Q: The target is an HTH LytTR-type domain-containing protein from Pseudomonas.

Target sequence: MQFKCYGNRTRTVVDAAAFAAFRAEDKYVIGVLPDGAELMLPDGVTLKAIEQALPTVLRANRGTLIARQHVTGLIGSGQHRNVCTIVGEYQLARRQRHEPFAQACAENARRQRELAGSATRSAYGCH

Starting minibinder: MTAEELLEKAKKAKRGKHLVKKYGDEEMVKILAAAMEDRLDDFPQLTKYEKMYIAMFVEEELEKQ

Predicted structure:
Amino acid sequence: MQFKCYGNRTRTVVDAAAFAAFRAEDKYVIGVLPDGAELMLPDGVTLKAIEQALPTVLRANRGTLIARQHVTGLIGSGQHRNVCTIVGEYQLARRQRHEPFAQACAENARRQRELAGSATRSAYGCH
Amino acid sequence: MTAEELLEKAKKAKRGKHLVKKYGDEEMVKILAAAMEDRLDDFPQLTKYEKMYIAMFVEEELEKQ
Repeated sequence: MQFKCYGNRTRTVVDAAAFAAFRAEDKYVIGVLPDGAELMLPDGVTLKAIEQALPTVLRANRGTLIARQHVTGLIGSGQHRNVCTIVGEYQLARRQRHEPFAQACAENARRQRELAGSATRSAYGCH
Repeated sequence: MTAEELLEKAKKAKRGKHLVKKYGDEEMVKILAAAMEDRLDDFPQLTKYEKMYIAMFVEEELEKQ
């Protein structure tokens, strides 16, 4: 799934899987790249359609989808939790289950250890 | 292509129509003219994403020429 995205006076064809997060802002859908750059997705694209097409994204709230491979932590308790990612911290809506984010964080931490050949966890935390 | 022609095309787009209602025809003509000259920073009332959309819209319409 590729999008012709717009950012900083340029157009770029980007695979949807390359984004770390998707946000709905004032009727615009914005993709956030791992380096924090924001690109505007084409007119007519919705978070619902992205969520349905990409099994690798998790919904944090009505206006936010997060790529599971970029979850770095889950903070807070009870009904006041935030999801930490490489590109920001996003509110977890009360109706959303936190367990998928905790699992993604654990998977990411394990993958990081395997790539490093030793236990490394400096940027990752699961609560 | 003129800013007035861009205004008429904006009125046919969902997000363009919303912007025209928000700012009015007269201001939108000025905004679209500025976008063609890459001067949207002259319009501080526009949000970041409104500027991104307007720039994208104008570029796409000029590309069709």

A: All structures and outcomes here are computed predictions, not measurements.

Q: What do Arg15Asn, Tyr49Arg and Tyr53Arg do to the starting binder?

A: They bring a large predicted loss. In the parent, Arg15 forms a salt bridge with target Asp43, and both tyrosines, on helix 4, lie against target Tyr28 and Met40. Losing the rings may matter, but the new binding mode is uncertain and no mutation is isolated.

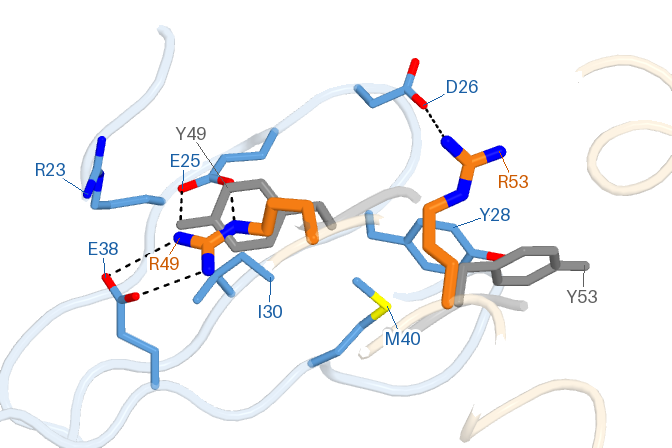
Tyr49Arg and Tyr53Arg near target Tyr28 and Met40, with old side chains gray, new ones orange and target residues blue. Dashes in these pictures mark polar contacts in a single prediction; the text counts only contacts that most of the models share.

Q: What about His18Asn, Tyr49Asp and Glu59Arg?

A: The modelled interface deteriorates sharply. The parent's His18 rests on target Lys27, while its Glu59 only grazes the target. This design cannot be placed reliably, though Asp49 would plausibly be repelled by target Glu25 and Glu38.

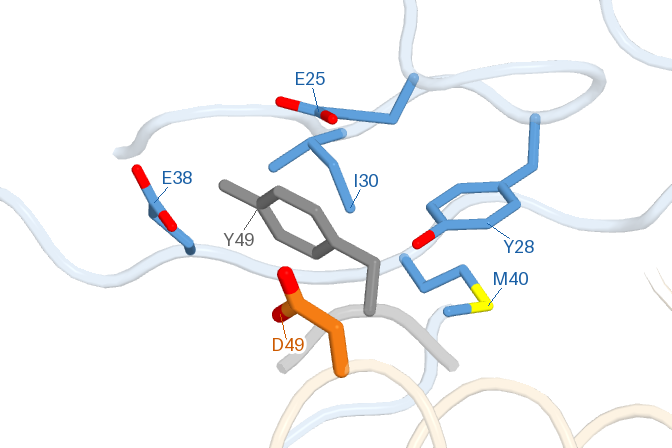
Tyr49Asp with target Glu25, Tyr28 and Glu38.

Q: And His18Ser with Tyr49Arg?

A: Predicted affinity is about the same, so the parent stays. Ser18 lets go of target Lys27. Arg49 trades tyrosine's hydrogen bond to target Glu38 for salt bridges with Glu25 and Glu38, and still covers target Tyr28, Ile30 and Met40. Its long stem may stand in for the ring.

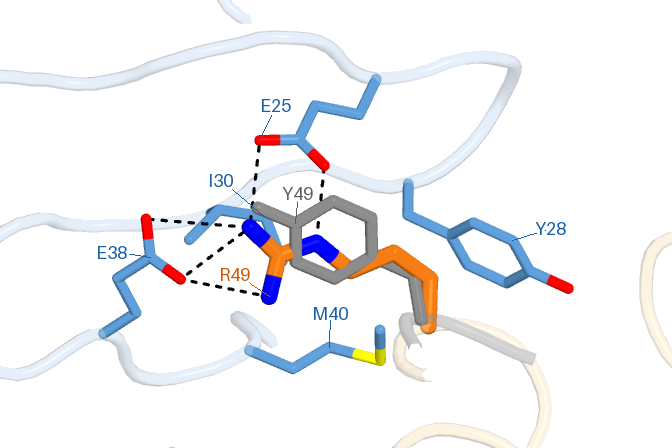
Tyr49Arg with target Glu25, Ile30 and Glu38.

Q: How do Glu50Met, Glu59Phe and Glu63Ala, all on helix 4, fare?

A: Little change in affinity is expected, and none is kept. Met50 retains the contact with target Tyr28, and Phe59 settles against target Tyr6. Losses may offset that, including the salt bridge from Glu63 to target Arg11 and the hydrogen bond from Tyr49 to target Glu38.

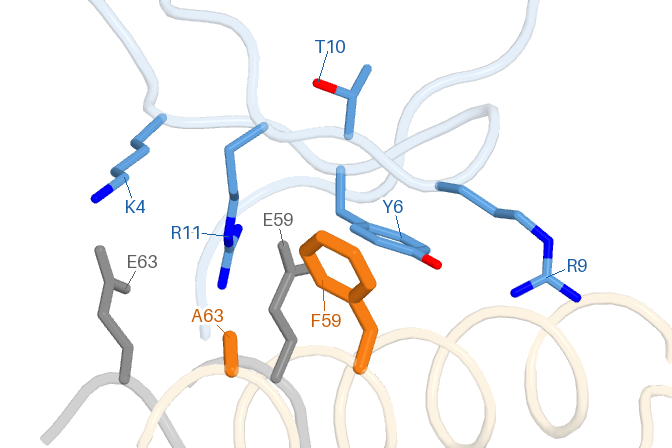
Glu59Phe and Glu63Ala near target Tyr6 and Arg11.

Q: What if Glu50Met comes with Tyr53Leu and Glu59Asn?

A: That is expected to reduce affinity. Leucine may fit target Tyr28 and Met40 less well than the flat ring of Tyr53, but without a dependable structure the cause stays open.

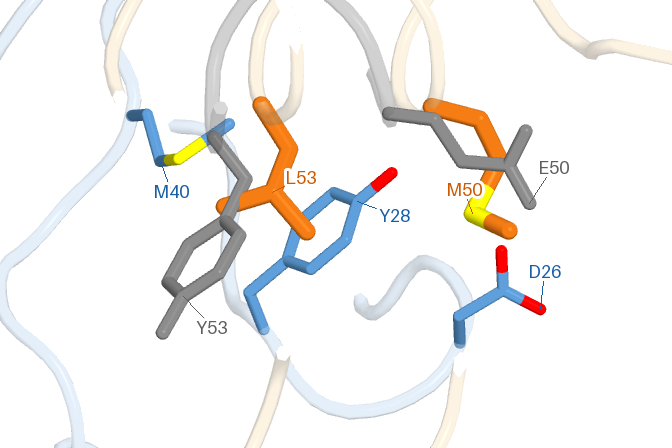
Tyr53Leu and Glu50Met beside target Asp26, Tyr28 and Met40.

Q: What follows from Tyr49Val and Met52Phe?

A: A large loss is predicted, with no trustworthy binding arrangement. Both original residues touch target Met40. Valine cannot supply tyrosine's hydrogen bond, and rigid phenylalanine may crowd a spot that flexible methionine suits.

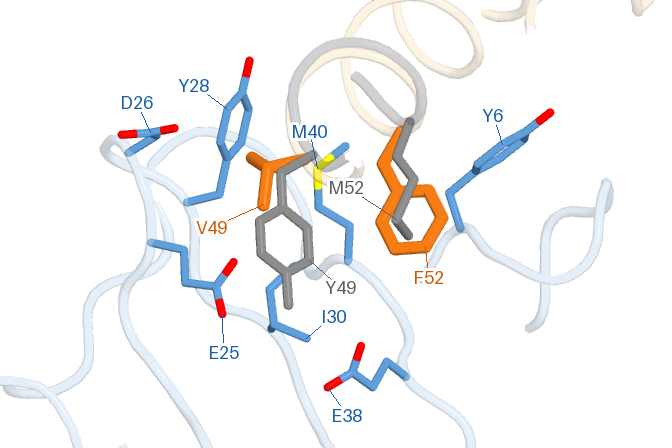
Tyr49Val and Met52Phe near target Ile30, Glu38 and Met40.

Q: How about Arg15Asn, Glu59Asp and Glu63Leu?

A: The modelled interface improves, and this design becomes the parent. On helix 2, Asn15 keeps the hydrogen bond to the target's Lys27 backbone and replaces the salt bridge to target Asp43 with a hydrogen bond. Binder Tyr53 now bonds to Asp43 too, and Asp59 to target Tyr6, while Leu63 gives up target Arg11. The new hydrogen bonds may explain the gain, but no single mutation can be credited.

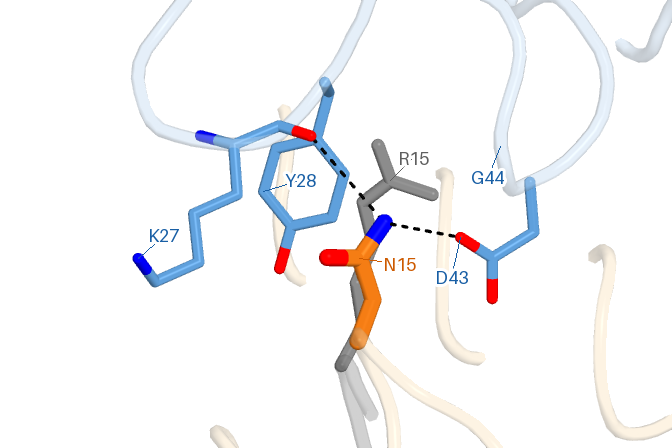
Arg15Asn with target Lys27, Tyr28 and Asp43.

Q: What does Tyr49Glu do alone?

A: It gives a predicted loss. Glu49 finds a salt bridge with target Arg23, but loses the hydrogen bond to target Glu38 and sits close to target Glu25, which probably repels it. Binder Tyr53 also parts from target Asp43.

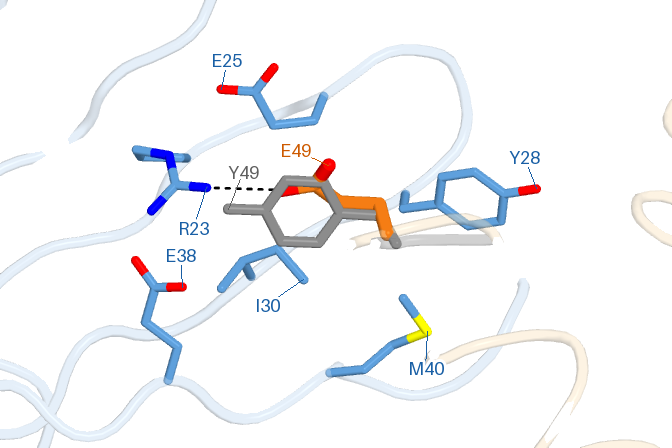
Tyr49Glu among target Arg23, Glu25 and Glu38.

Q: And Asp38Gly with Tyr53Val?

A: The pair is expected to reduce affinity. In a binder loop, Gly38 drops the salt bridge to target Arg9. Val53 still meets target Tyr28 and Met40 but has no hydroxyl for target Asp43, which also loses a hydrogen bond from binder Asn15. Either mutation could be responsible.

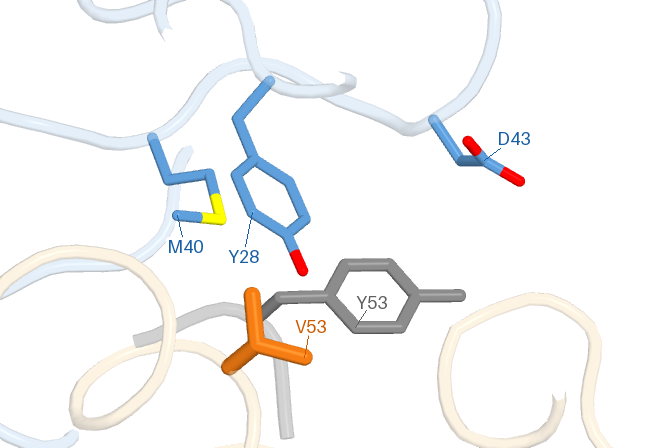
Tyr53Val with target Tyr28, Met40 and Asp43.

Q: What happens with Ala13Ile, in a binder loop?

A: Predicted affinity holds level, and the parent is retained. Alanine only brushes target Asp43 and isoleucine makes no lasting contact, so the added bulk appears unused.

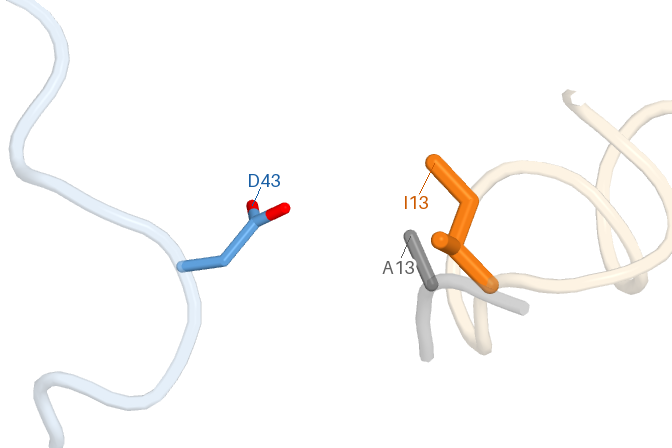
Ala13Ile near target Asp43.

Q: What of Tyr49Arg, Tyr53Arg and Met56Phe together?

A: The predicted loss is large, and the new contacts are unclear. The parent's Met56 lies on target Tyr6 and Met40. Since Arg49 is tolerated alongside Ser18, one suspect is Arg53, which removes the ring lying on target Tyr28, though this design cannot separate the mutations.

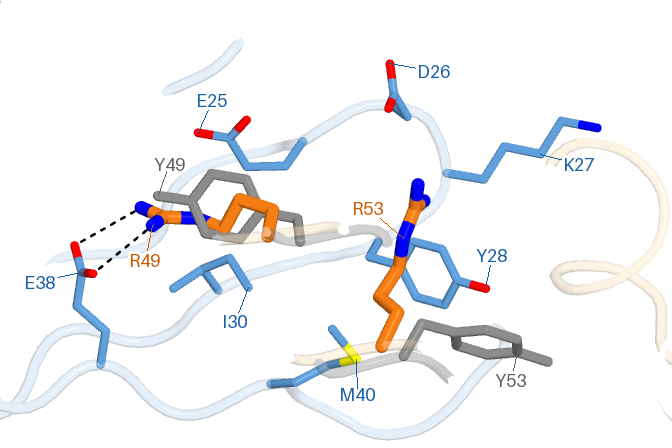
Tyr49Arg and Tyr53Arg beside target Glu25, Tyr28 and Met40.

Q: How do Ile31Met and Leu63Glu compare with the parent?

A: They are expected to enhance affinity, and both carry forward. The restored Glu63 regains its salt bridge with target Arg11, and binder Asp59 now pairs with that arginine too. This charge matching is a plausible cause, though Met31, on helix 3 and without stable target contact, may contribute indirectly.

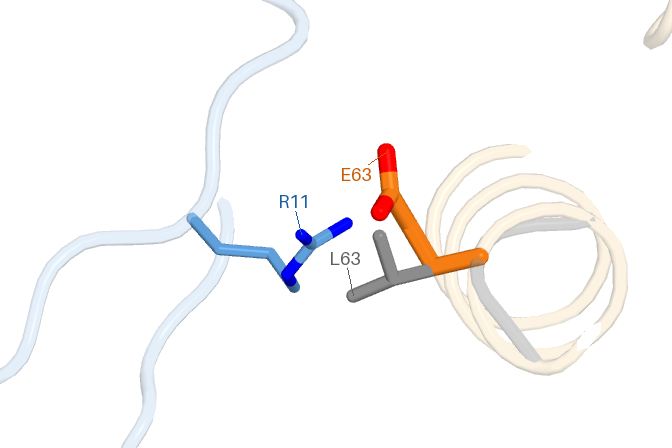
Leu63Glu with target Arg11.

Q: What comes of Leu19Phe, Tyr49Asp and Glu50Met?

A: The modelled interface deteriorates greatly, leaving the binder's placement unresolved. The parent's Leu19 hardly reaches target Tyr28, and its Glu50 sits near the like-charged target Asp26. Any relief from removing that charge may be outweighed by putting Asp49 beside target Glu25 and Glu38.

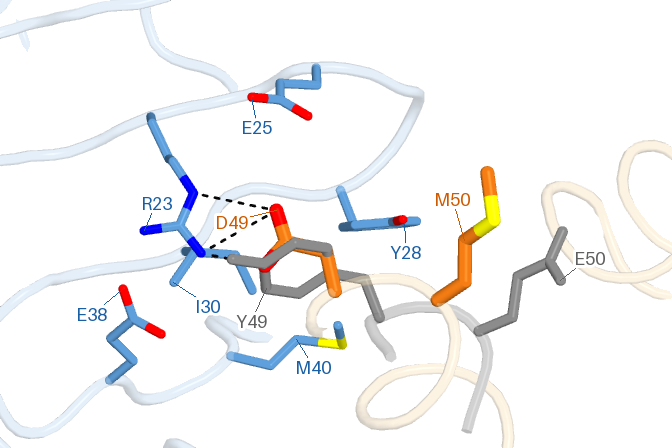
Tyr49Asp and Glu50Met near target Glu25, Tyr28 and Glu38.

Q: And Asn15Ser, Glu50Trp and Asp59Ser?

A: These are expected to reduce affinity steeply. The serines may be too short to preserve the links from Asn15 to target Lys27 and Asp43 and from Asp59 to target Arg11, and tryptophan may crowd target Tyr28. No reliable structure settles this.

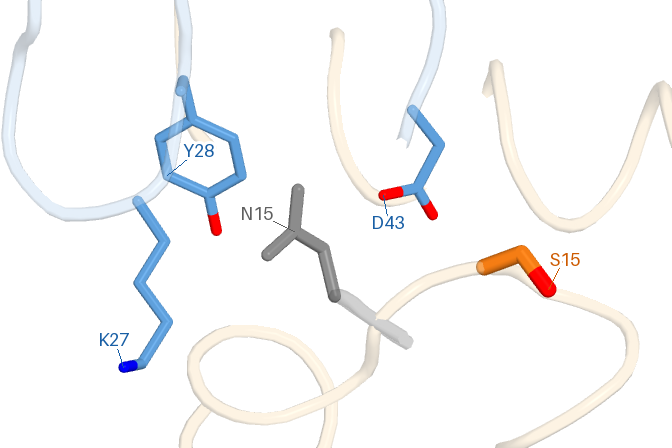
Asn15Ser, overlaid on the parent's pose, with target Lys27, Tyr28 and Asp43.

Q: What does Met56Phe do by itself?

A: It yields a predicted gain and joins the parent. Phe56 keeps methionine's contacts with target Tyr6 and Met40 and extends to target Cys5 and Pro42, so the ring seems to fill this nonpolar patch better. Binder Lys14 also gains a backbone hydrogen bond with target Asp43.

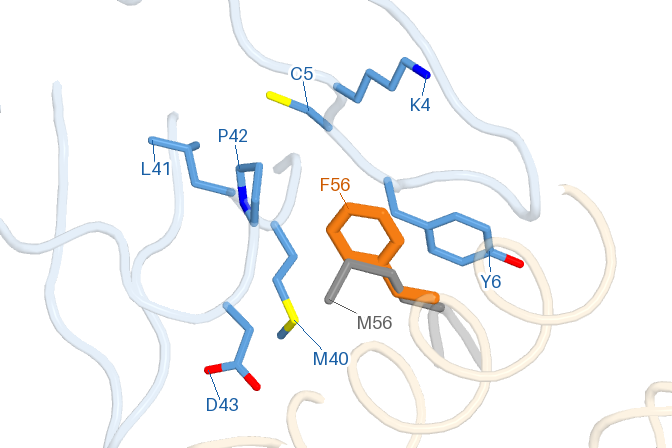
Met56Phe among target Cys5, Tyr6, Met40 and Pro42.

Q: And Tyr53Ile?

A: A large predicted loss follows. Ile53 touches target Asp26 and Tyr28 but leaves target Met40 and Asp43, and binder Asn15 loses its bond to the target's Lys27 backbone. New contacts, including a salt bridge from binder Lys14 to target Asp43, do not compensate. Tyrosine's ring and hydroxyl apparently hold this region in register.

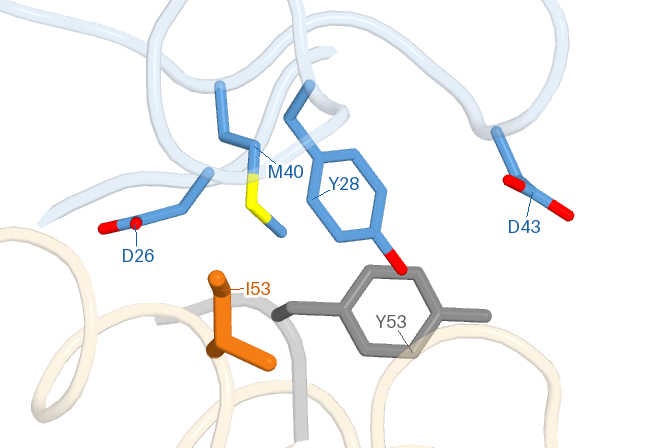
Tyr53Ile with target Asp26, Tyr28, Met40 and Asp43.

Q: Which design is best overall?

A: The one carrying Arg15Asn, Ile31Met, Met56Phe and Glu59Asp, a large predicted gain over the start.

Its sequence: MTAEELLEKAKKAKNGKHLVKKYGDEEMVKMLAAAMEDRLDDFPQLTKYEKMYIAFFVDEELEKQ

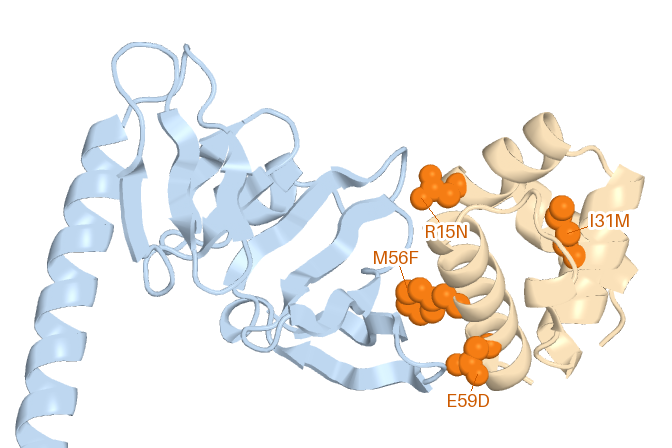
The final complex, with the target pale blue, the binder pale orange and side chains that differ from the start as orange spheres.

Q: What does this target want from a binder?

A: The predictions favor an aromatic face on helix 4: Tyr49 over target Tyr28 and Ile30, Tyr53 spanning target Tyr28, Met40 and Asp43, and Phe56 against target Tyr6 and Pro42. Around it they favor polar partners, on evidence from combined mutations only: Asn15 for target Lys27 and Asp43, Asp38 for target Arg9, and Asp59 and Glu63 for target Arg11.

They disfavor acidic or short side chains at binder position 49, where arginine appears tolerable, and every design that replaces Tyr53 shows a predicted loss.